The target was a stress-response A/B barrel domain-containing protein from Pseudomonadota: MRKASTAVFVASFAALAAAQAAPNVNMTVAETLKSELARMGPESFTSPDFKPGMVRHIVLFRYKDGTTEAQRAEIRQRFVALAEEARRGGQPYIVSIETGRQTSGEGVDRGFEEAFVVTFRSEGDRNYYVGTPIVTDPKFVDTAHQGFKEFVGPFLAQDNGVLVFDFAVDGGAEAH

The starting binder was a nanobody, numbered here sequentially along its chain: EVQLVESGGGLVQAGGSLRLSCVASGIIFEEHMIAWYRQPPGNERDWVATIFQGNAKDADSVKGRFTVSRDNAKNTLYLQMNSLEPEDTATYYCWDYTPFIWGQGTLVTVSS

A model of the two together, with the target as the first chain:
């Protein structure tokens, strides 16, 4: 009995290793995410347990001409409010939302005026927050974020009004 | 590369009806949320209606009068507007939630 169980584990190891072919180096991030979704289904792909670890979702805005300071303040207020208003199963899931105005003078900002850094505990939580075009099942998409997009859309520059950069935190240095 | 083109606007008397179309290209249409907005003269663009995966929602100001629908085979979003009022006069736009792309708009004028 003990030796037969050991042999099964060894065979399972070899099969798993053979199934882990190298990823296609030509796949975009979007294609990679769609492949993961197809393999796992939307419930698992948006689960808080899918790829746990801190994820930063960086959003840069450039506003259309004529957007007032009062409108900009409301945009900031509503975006930051998502930290409490965005819920999954009645519970907040966003770790934090940090915001700030552009202060770089280097000439490479591409006109972006405000930044928002949304922090999640997993890639699954990020996938639930972002939704379309990757996650299309409305049961697994955050409606508070969609409502915010409906509000902010009219204030963004038609060309180059949004830039998004997502990353899973995998390293960093601290001053000691 | 992504384009949204609205059509079907025009002049109509109060109480009348119009059907607007928004044709999308350059995307996998069924994966995108696309909404109707309107911009009354001298005002900002306001959300009107969205439908995605069979779930529709609309603004209170148009509830019961406007119906949003989509035909994924034709890459087209529709807005059926009934019982039109002069306050519905606006340029109507469609908007893609990602990548934040607007159409050029179609003008609806409702006369009393």
């Amino acid at each position: 009995m003990r030796k037969a169980s050991t042999a099964v584990f060894v065979a399972s190891f070899a099969a798993l290793a053979a199934a882990q072919a190298a990823p296609n180096v030509n796949m975009t991030v979007a294609e990679t995410l769609k492949s993961e979704l197809a393999r796992m289904g939307p419930e698992s792909f948006t689960s808080p347990d899918f790829k746990p670890g801190m994820v930063r979702h960086i959003v840069l805005f450039r506003y259309k001409d004529g957007t007032t300071e009062a409108q900009r303040a409301e945009i900031r207020q509503r975006f930051v409010a998502l930290a409490e208003e965005a819920r999954r199963g009645g519970q907040p899931y966003i770790v934090s939302i940090e915001t700030g105005r552009q202060t770089s003078g280097e000439g490479v900002d591409r006109g972006f005026e405000e930044a928002f850094v949304v922090t999640f505990r997993s890639e699954g939580d990020r996938n639930y927050y972002v939704g379309t075009p990757i996650v299309t099942d409305p049961k697994f998409v955050d409606t508070a974020h969609q409502g915010f997009k409906e509000f902010v859309g009219p204030f963004l520059a038609q060309d180059n009004g949004v830039l998004v950069f997502d990353f899973a935190v995998d390293g960093g240095a601290e001053a000691h | 590369e992504v384009q949204l083109v609205e059509s079907g606007g025009g002049l109509v008397q109060a109480g009348g009806s119009l059907r607007l179309s928004c044709v999308a290209s350059g995307i996998i249409f069924e994966e995108h949320m696309i909404a109707w907005y309107r911009q009354p003269p001298g005002n900002e663009r306001d959300w009107v209606a969205t439908i995605f995966q069979g779930n529709a929602k609309d603004a209170d100001s148009v509830k019961g009068r406007f119906t949003v629908s989509r035909d994924n085979a034709k890459n087209t979003l529709y807005l059926q507007m009934n019982s039109l009022e002069p306050e519905d006069t606006a340029t109507y736009y469609c908007w893609d939630y990602t990548p934040f792309i607007w159409g050029q708009g179609t003008l609806v004028t409702v006369s009393s």

The site centred on a target helix bearing Q146, K149, E150, G153 and P154. Around it lay loop residues K64, T132, P133, T136, P138, L156 and Q158, along with K34 from another helix and V162 from a strand. The nanobody met this surface with its CDR loops and part of its framework.

All structures and outcomes here came from computer prediction, not from laboratory measurement. Each mutant was compared with the parent sequence, meaning the best design so far, and replaced it only if predicted to improve on it.

The first mutant carried F52L in the binder's CDR2, where phenylalanine had rested against target T132 and T136. It was expected to be a stronger binder and became the parent sequence. Leucine kept T132 and traded T136 for P138, suggesting that a smaller, flexible hydrophobic side chain suited this loop better than a flat ring.

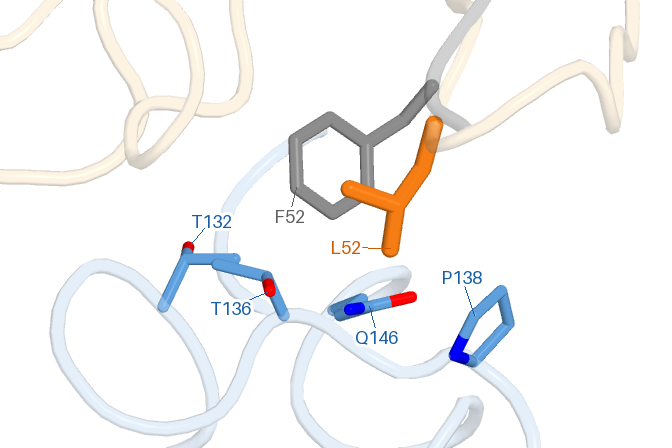
F52L beside target T132, T136, P138 and Q146, with the old side chain gray, the new one orange and target residues blue. Here and below, any dashes link polar atoms that lie close in one sampled model; only those that persist from model to model count as bonds in the text.

E31W, in CDR1, replaced a glutamate that formed a salt bridge with target K34 and touched P133 and T136. The prediction was for a much weaker binder. No reliable binding arrangement emerged, so new contacts could not be read. Losing the charge and adding a bulky ring were both plausible causes.

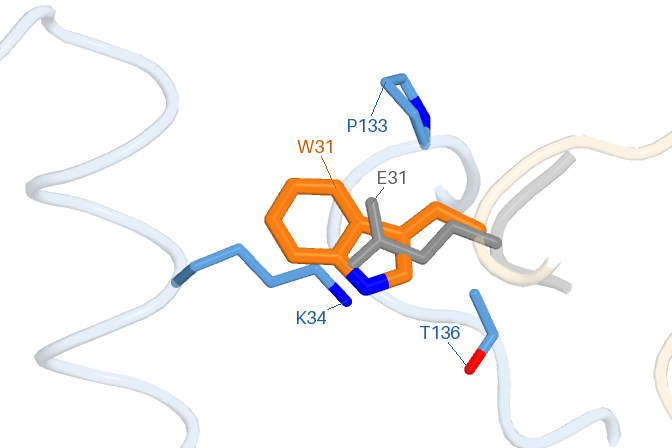
E31W with target K34, P133 and T136.

Next door, H32Y changed a histidine that lay against target P133. This mutant, too, was expected to bind far more weakly, and it could not be placed on the target with confidence. The longer tyrosine may have lacked room, though no contacts were available to test that idea.

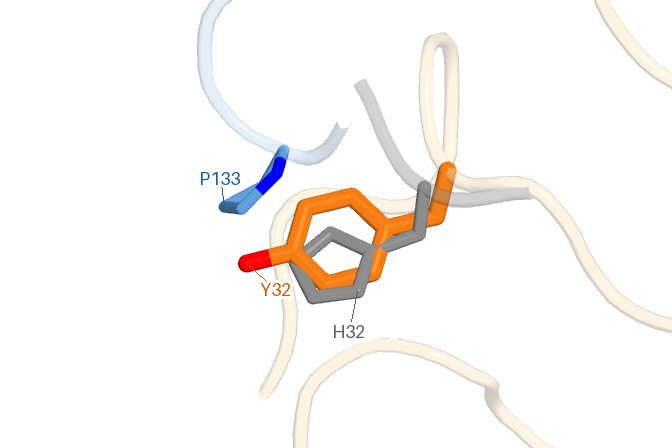
H32Y with target P133.

Q53G removed a CDR2 glutamine that packed against target T136 and P138 and hydrogen-bonded to the side chain and backbone of T136. A weaker binder was expected. Glycine only grazed those residues, and hydrogen bonds from binder Y97 and T98 to target K149 also disappeared. The glutamine's amide probably helped anchor the nanobody.

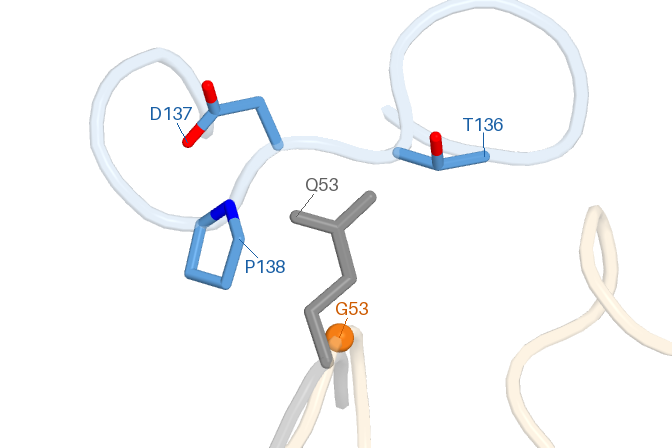
Q53G with target T136, D137 and P138.

T98N and F100W were made together in CDR3. The threonine had touched target P133 and hydrogen-bonded to K149, while the phenylalanine lay against K149, L156 and V162. Predicted binding fell sharply. Tryptophan kept the old partners and added V152, but N98 held only P133, and binder Y97 lost its backbone bond to K149. The missing hydrogen bonds may have outweighed the extra packing, but neither mutation could be blamed alone.

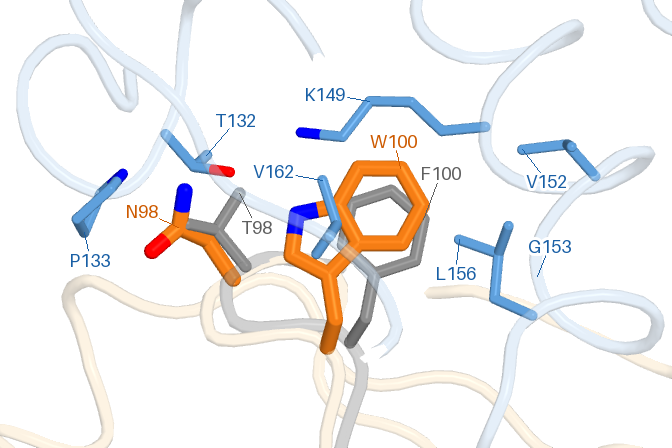
T98N and F100W with target T132, P133, K149, V152, L156 and V162.

Q53V put valine in place of the glutamine bonded to target T136 and packed on P138. The mutant was expected to be a much weaker binder. Valine still touched T136 but made no hydrogen bonds and missed P138. Together with the glycine result, this suggested that the position needed reach and polarity.

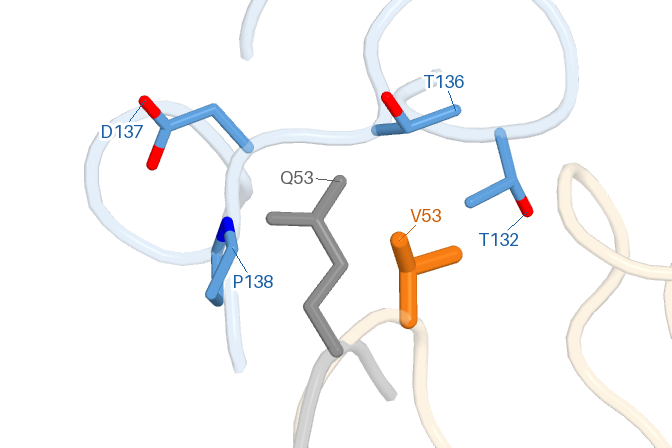
Q53V with target T132, T136, D137 and P138.

L52A and N55R changed CDR2 residues that both contacted target P138, with the leucine also touching T132. The pair was expected to bind far more weakly, and the model found no convincing complex. Alanine may have left a gap, or arginine may have crowded the loop.

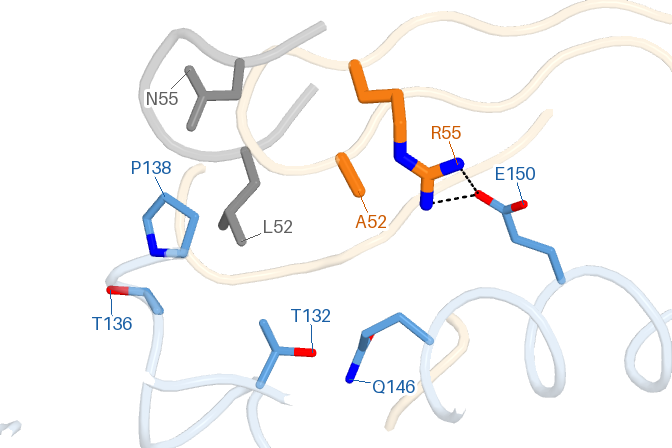
L52A and N55R with target T132, T136, P138, Q146 and E150.

H32N was combined with F100M, altering the histidine on target P133 and the phenylalanine on K149, L156 and V162. Again a much weaker binder was predicted. The binder's placement was too uncertain to explain the loss or to divide it between the mutations.

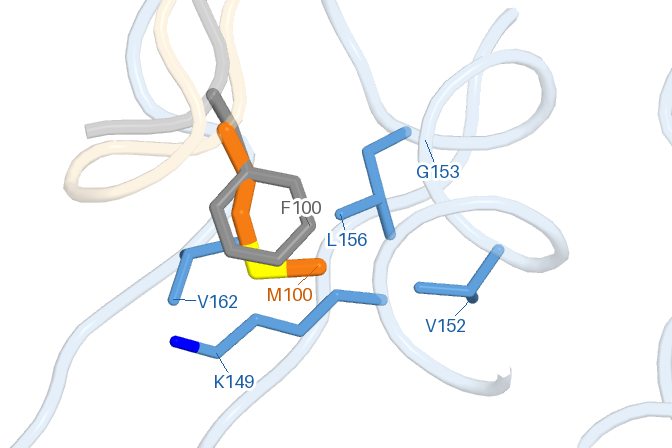
F100M with target K149, V152, G153, L156 and V162.

E31K and T98Q replaced the glutamate paired with target K34 and the threonine bonded to K149, both of which also touched P133. Expected binding dropped steeply. K31 kept only T136, Q98 kept only P133, and binder Y97 lost its hydrogen bonds to K149 and E150. Like charges at binder K31 and target K34 probably contributed, although the accompanying mutation prevented a clean test.

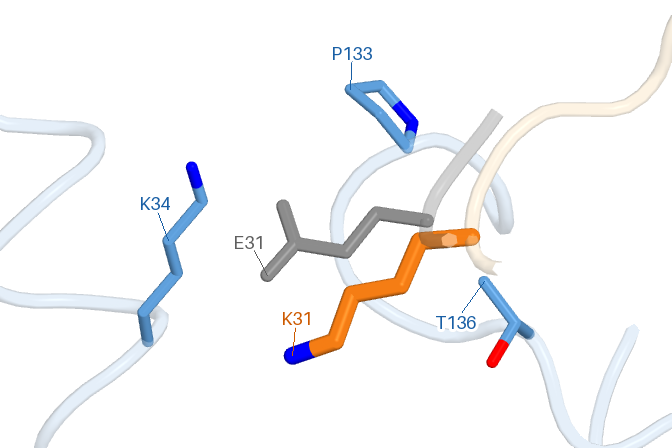
E31K with target K34, P133 and T136.

K57R and Y97M both faced the target helix. The CDR2 lysine had formed a salt bridge with E150, while the CDR3 tyrosine packed against Q146, K149 and E150 and hydrogen-bonded to the latter pair. This mutant was expected to be a stronger binder, and it took over as the parent sequence. Arginine preserved the salt bridge, methionine touched only K149, and binder L52 picked up T136. Binder T98 and F100 lost their contacts with K149, so the contacts offered no clear explanation for the gain.

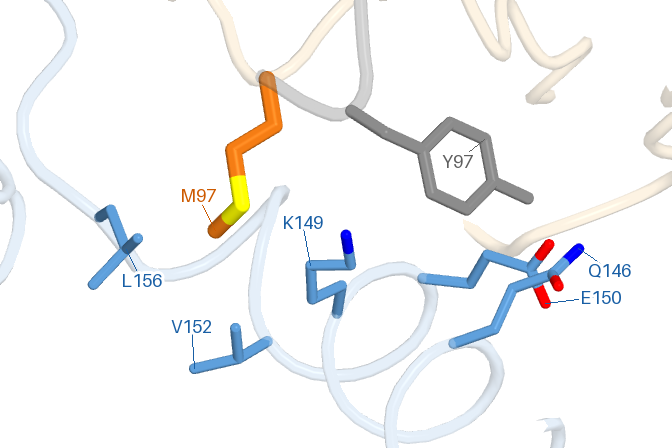
Y97M with target Q146, K149, E150, V152 and L156.

T50K and F100N came next. In this parent, the CDR2 threonine hydrogen-bonded to target E150, and the phenylalanine rested on L156 and Q158. The result was expected to be a far weaker binder. K50 gained a salt bridge with E150, but N100 kept only L156, and framework residues E44 and R45 lost hold of target K64 and P154. A small polar side chain may have suited the hydrophobic patch poorly, or the long lysine may have shifted the framework.

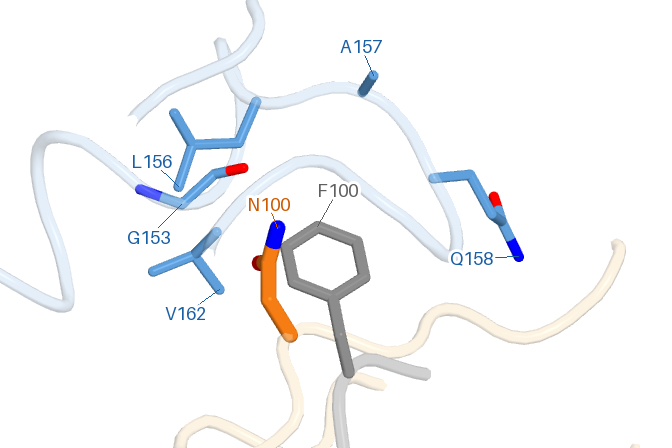
F100N with target G153, L156, A157, Q158 and V162.

G54D in CDR2 and P99L in CDR3 changed residues with no persistent target contact. A stronger binder was expected, and both mutations entered the parent sequence. Neither new side chain engaged the target steadily, but binder M97 gained a backbone hydrogen bond to K149 and packing against E150, while T98 bonded to T132. Glycine and proline strongly influence backbone shape, so replacing either may have repositioned the loops.

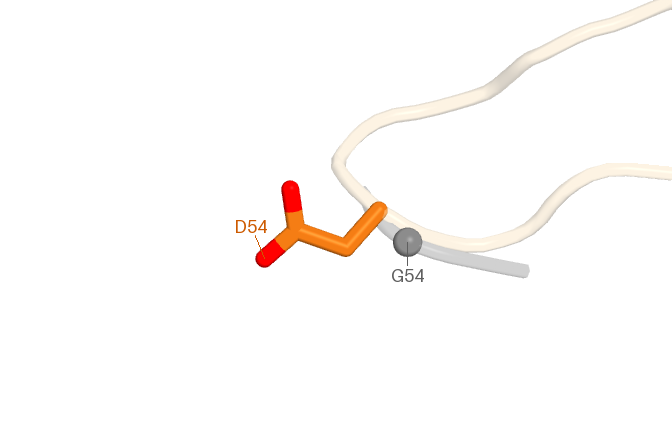
G54D, with no target residue near enough to be drawn.

Q53G was then paired with M97W, removing the glutamine on target T136 and P138 and the methionine on K149 and E150. The mutant was expected to bind much more weakly. Glycine scarcely reached the loop. Tryptophan touched K149, V152 and L156 but lost E150 and the backbone bond, and binder T98 let go of T132. Q53G had already been unfavorable alone, so tryptophan's share remained uncertain.

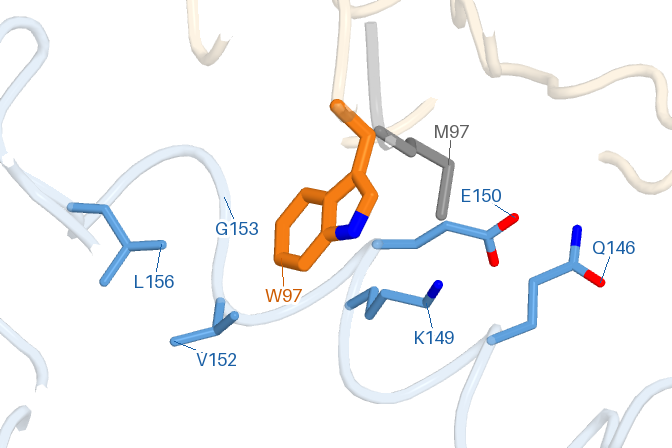
M97W with target Q146, K149, E150, V152, G153 and L156.

F100Y added a hydroxyl to the ring lying against target K149, L156 and V162. Expected binding was essentially unchanged, and the parent sequence was retained. Tyrosine kept the same partners, suggesting that the ring did the work.

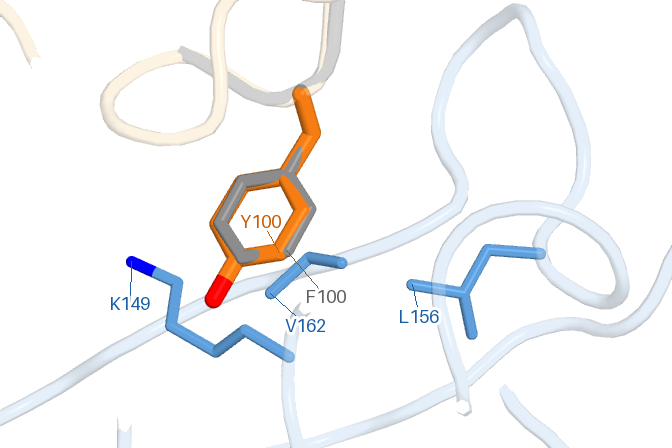
F100Y with target K149, L156 and V162.

M97Y restored the original tyrosine where methionine packed against target K149 and E150 and bonded to K149 through its backbone. This was expected to be a weaker binder. Tyrosine kept the packing and hydrogen-bonded to E150, but the backbone bond vanished, as did packing of binder T98 on T132 and W102 on Q158. In this background, flexible methionine apparently let CDR3 settle better than a rigid ring did.

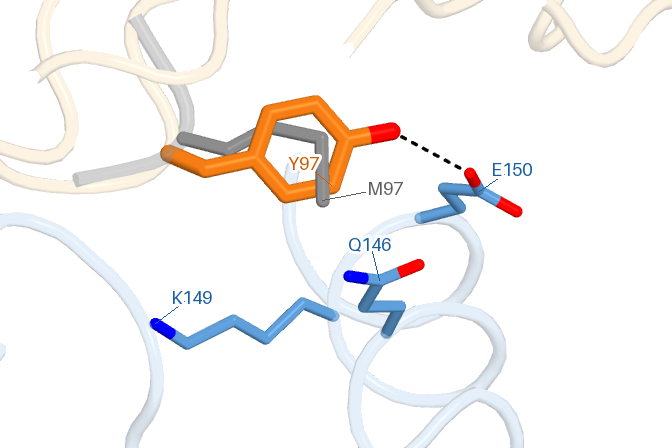
M97Y with target Q146, K149 and E150.

R57H exchanged the arginine that formed a salt bridge with target E150. It was expected to bind about as well as the parent sequence, which stayed in place. Histidine hydrogen-bonded to Q146 and E150, suggesting that such bonds could stand in for a full positive charge.

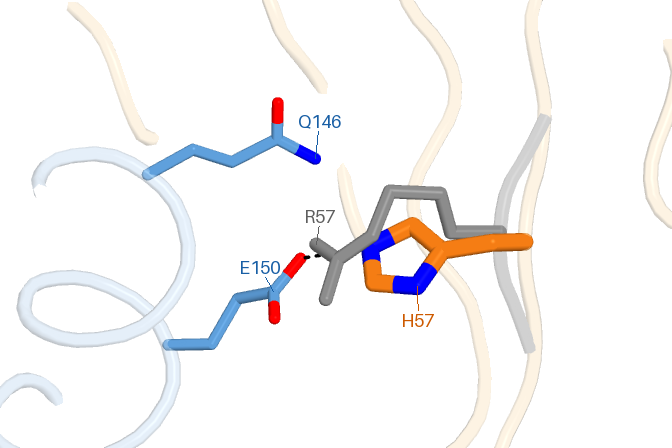
R57H with target Q146 and E150.

The best design overall carried F52L, G54D, K57R, Y97M and P99L. Its interface was confidently modelled, and it was expected to be a much stronger binder than the starting nanobody: EVQLVESGGGLVQAGGSLRLSCVASGIIFEEHMIAWYRQPPGNERDWVATILQDNARDADSVKGRFTVSRDNAKNTLYLQMNSLEPEDTATYYCWDMTLFIWGQGTLVTVSS

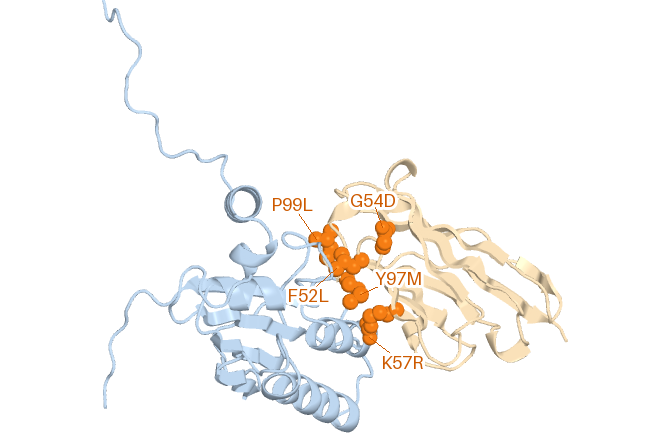
The final complex, with the target pale blue, the binder pale orange and side chains that differ from the start as orange spheres.

Against the target helix, the predictions favored methionine at binder position 97, on K149 and E150, and a hydrogen-bond donor such as arginine or histidine at 57, facing E150. Phenylalanine or tyrosine at 100 suited the patch formed by K149, L156 and V162. Binder Y37, R45, W47, W95 and W102 also covered this helix, and E44 paired with target K64, but these positions went untested.

Along the target loop from T132 to P138, the predictions favored leucine at binder position 52 and glutamine at 53, with an acidic residue at 31 facing target K34. H32 and T98 were best left alone, although T98 was only changed alongside other mutations. D54 and L99 helped as a pair, apparently indirectly. The predictions argued against tryptophan at 31, tyrosine at 32, short side chains that cannot hydrogen-bond at 53, and aromatic bulk at 97.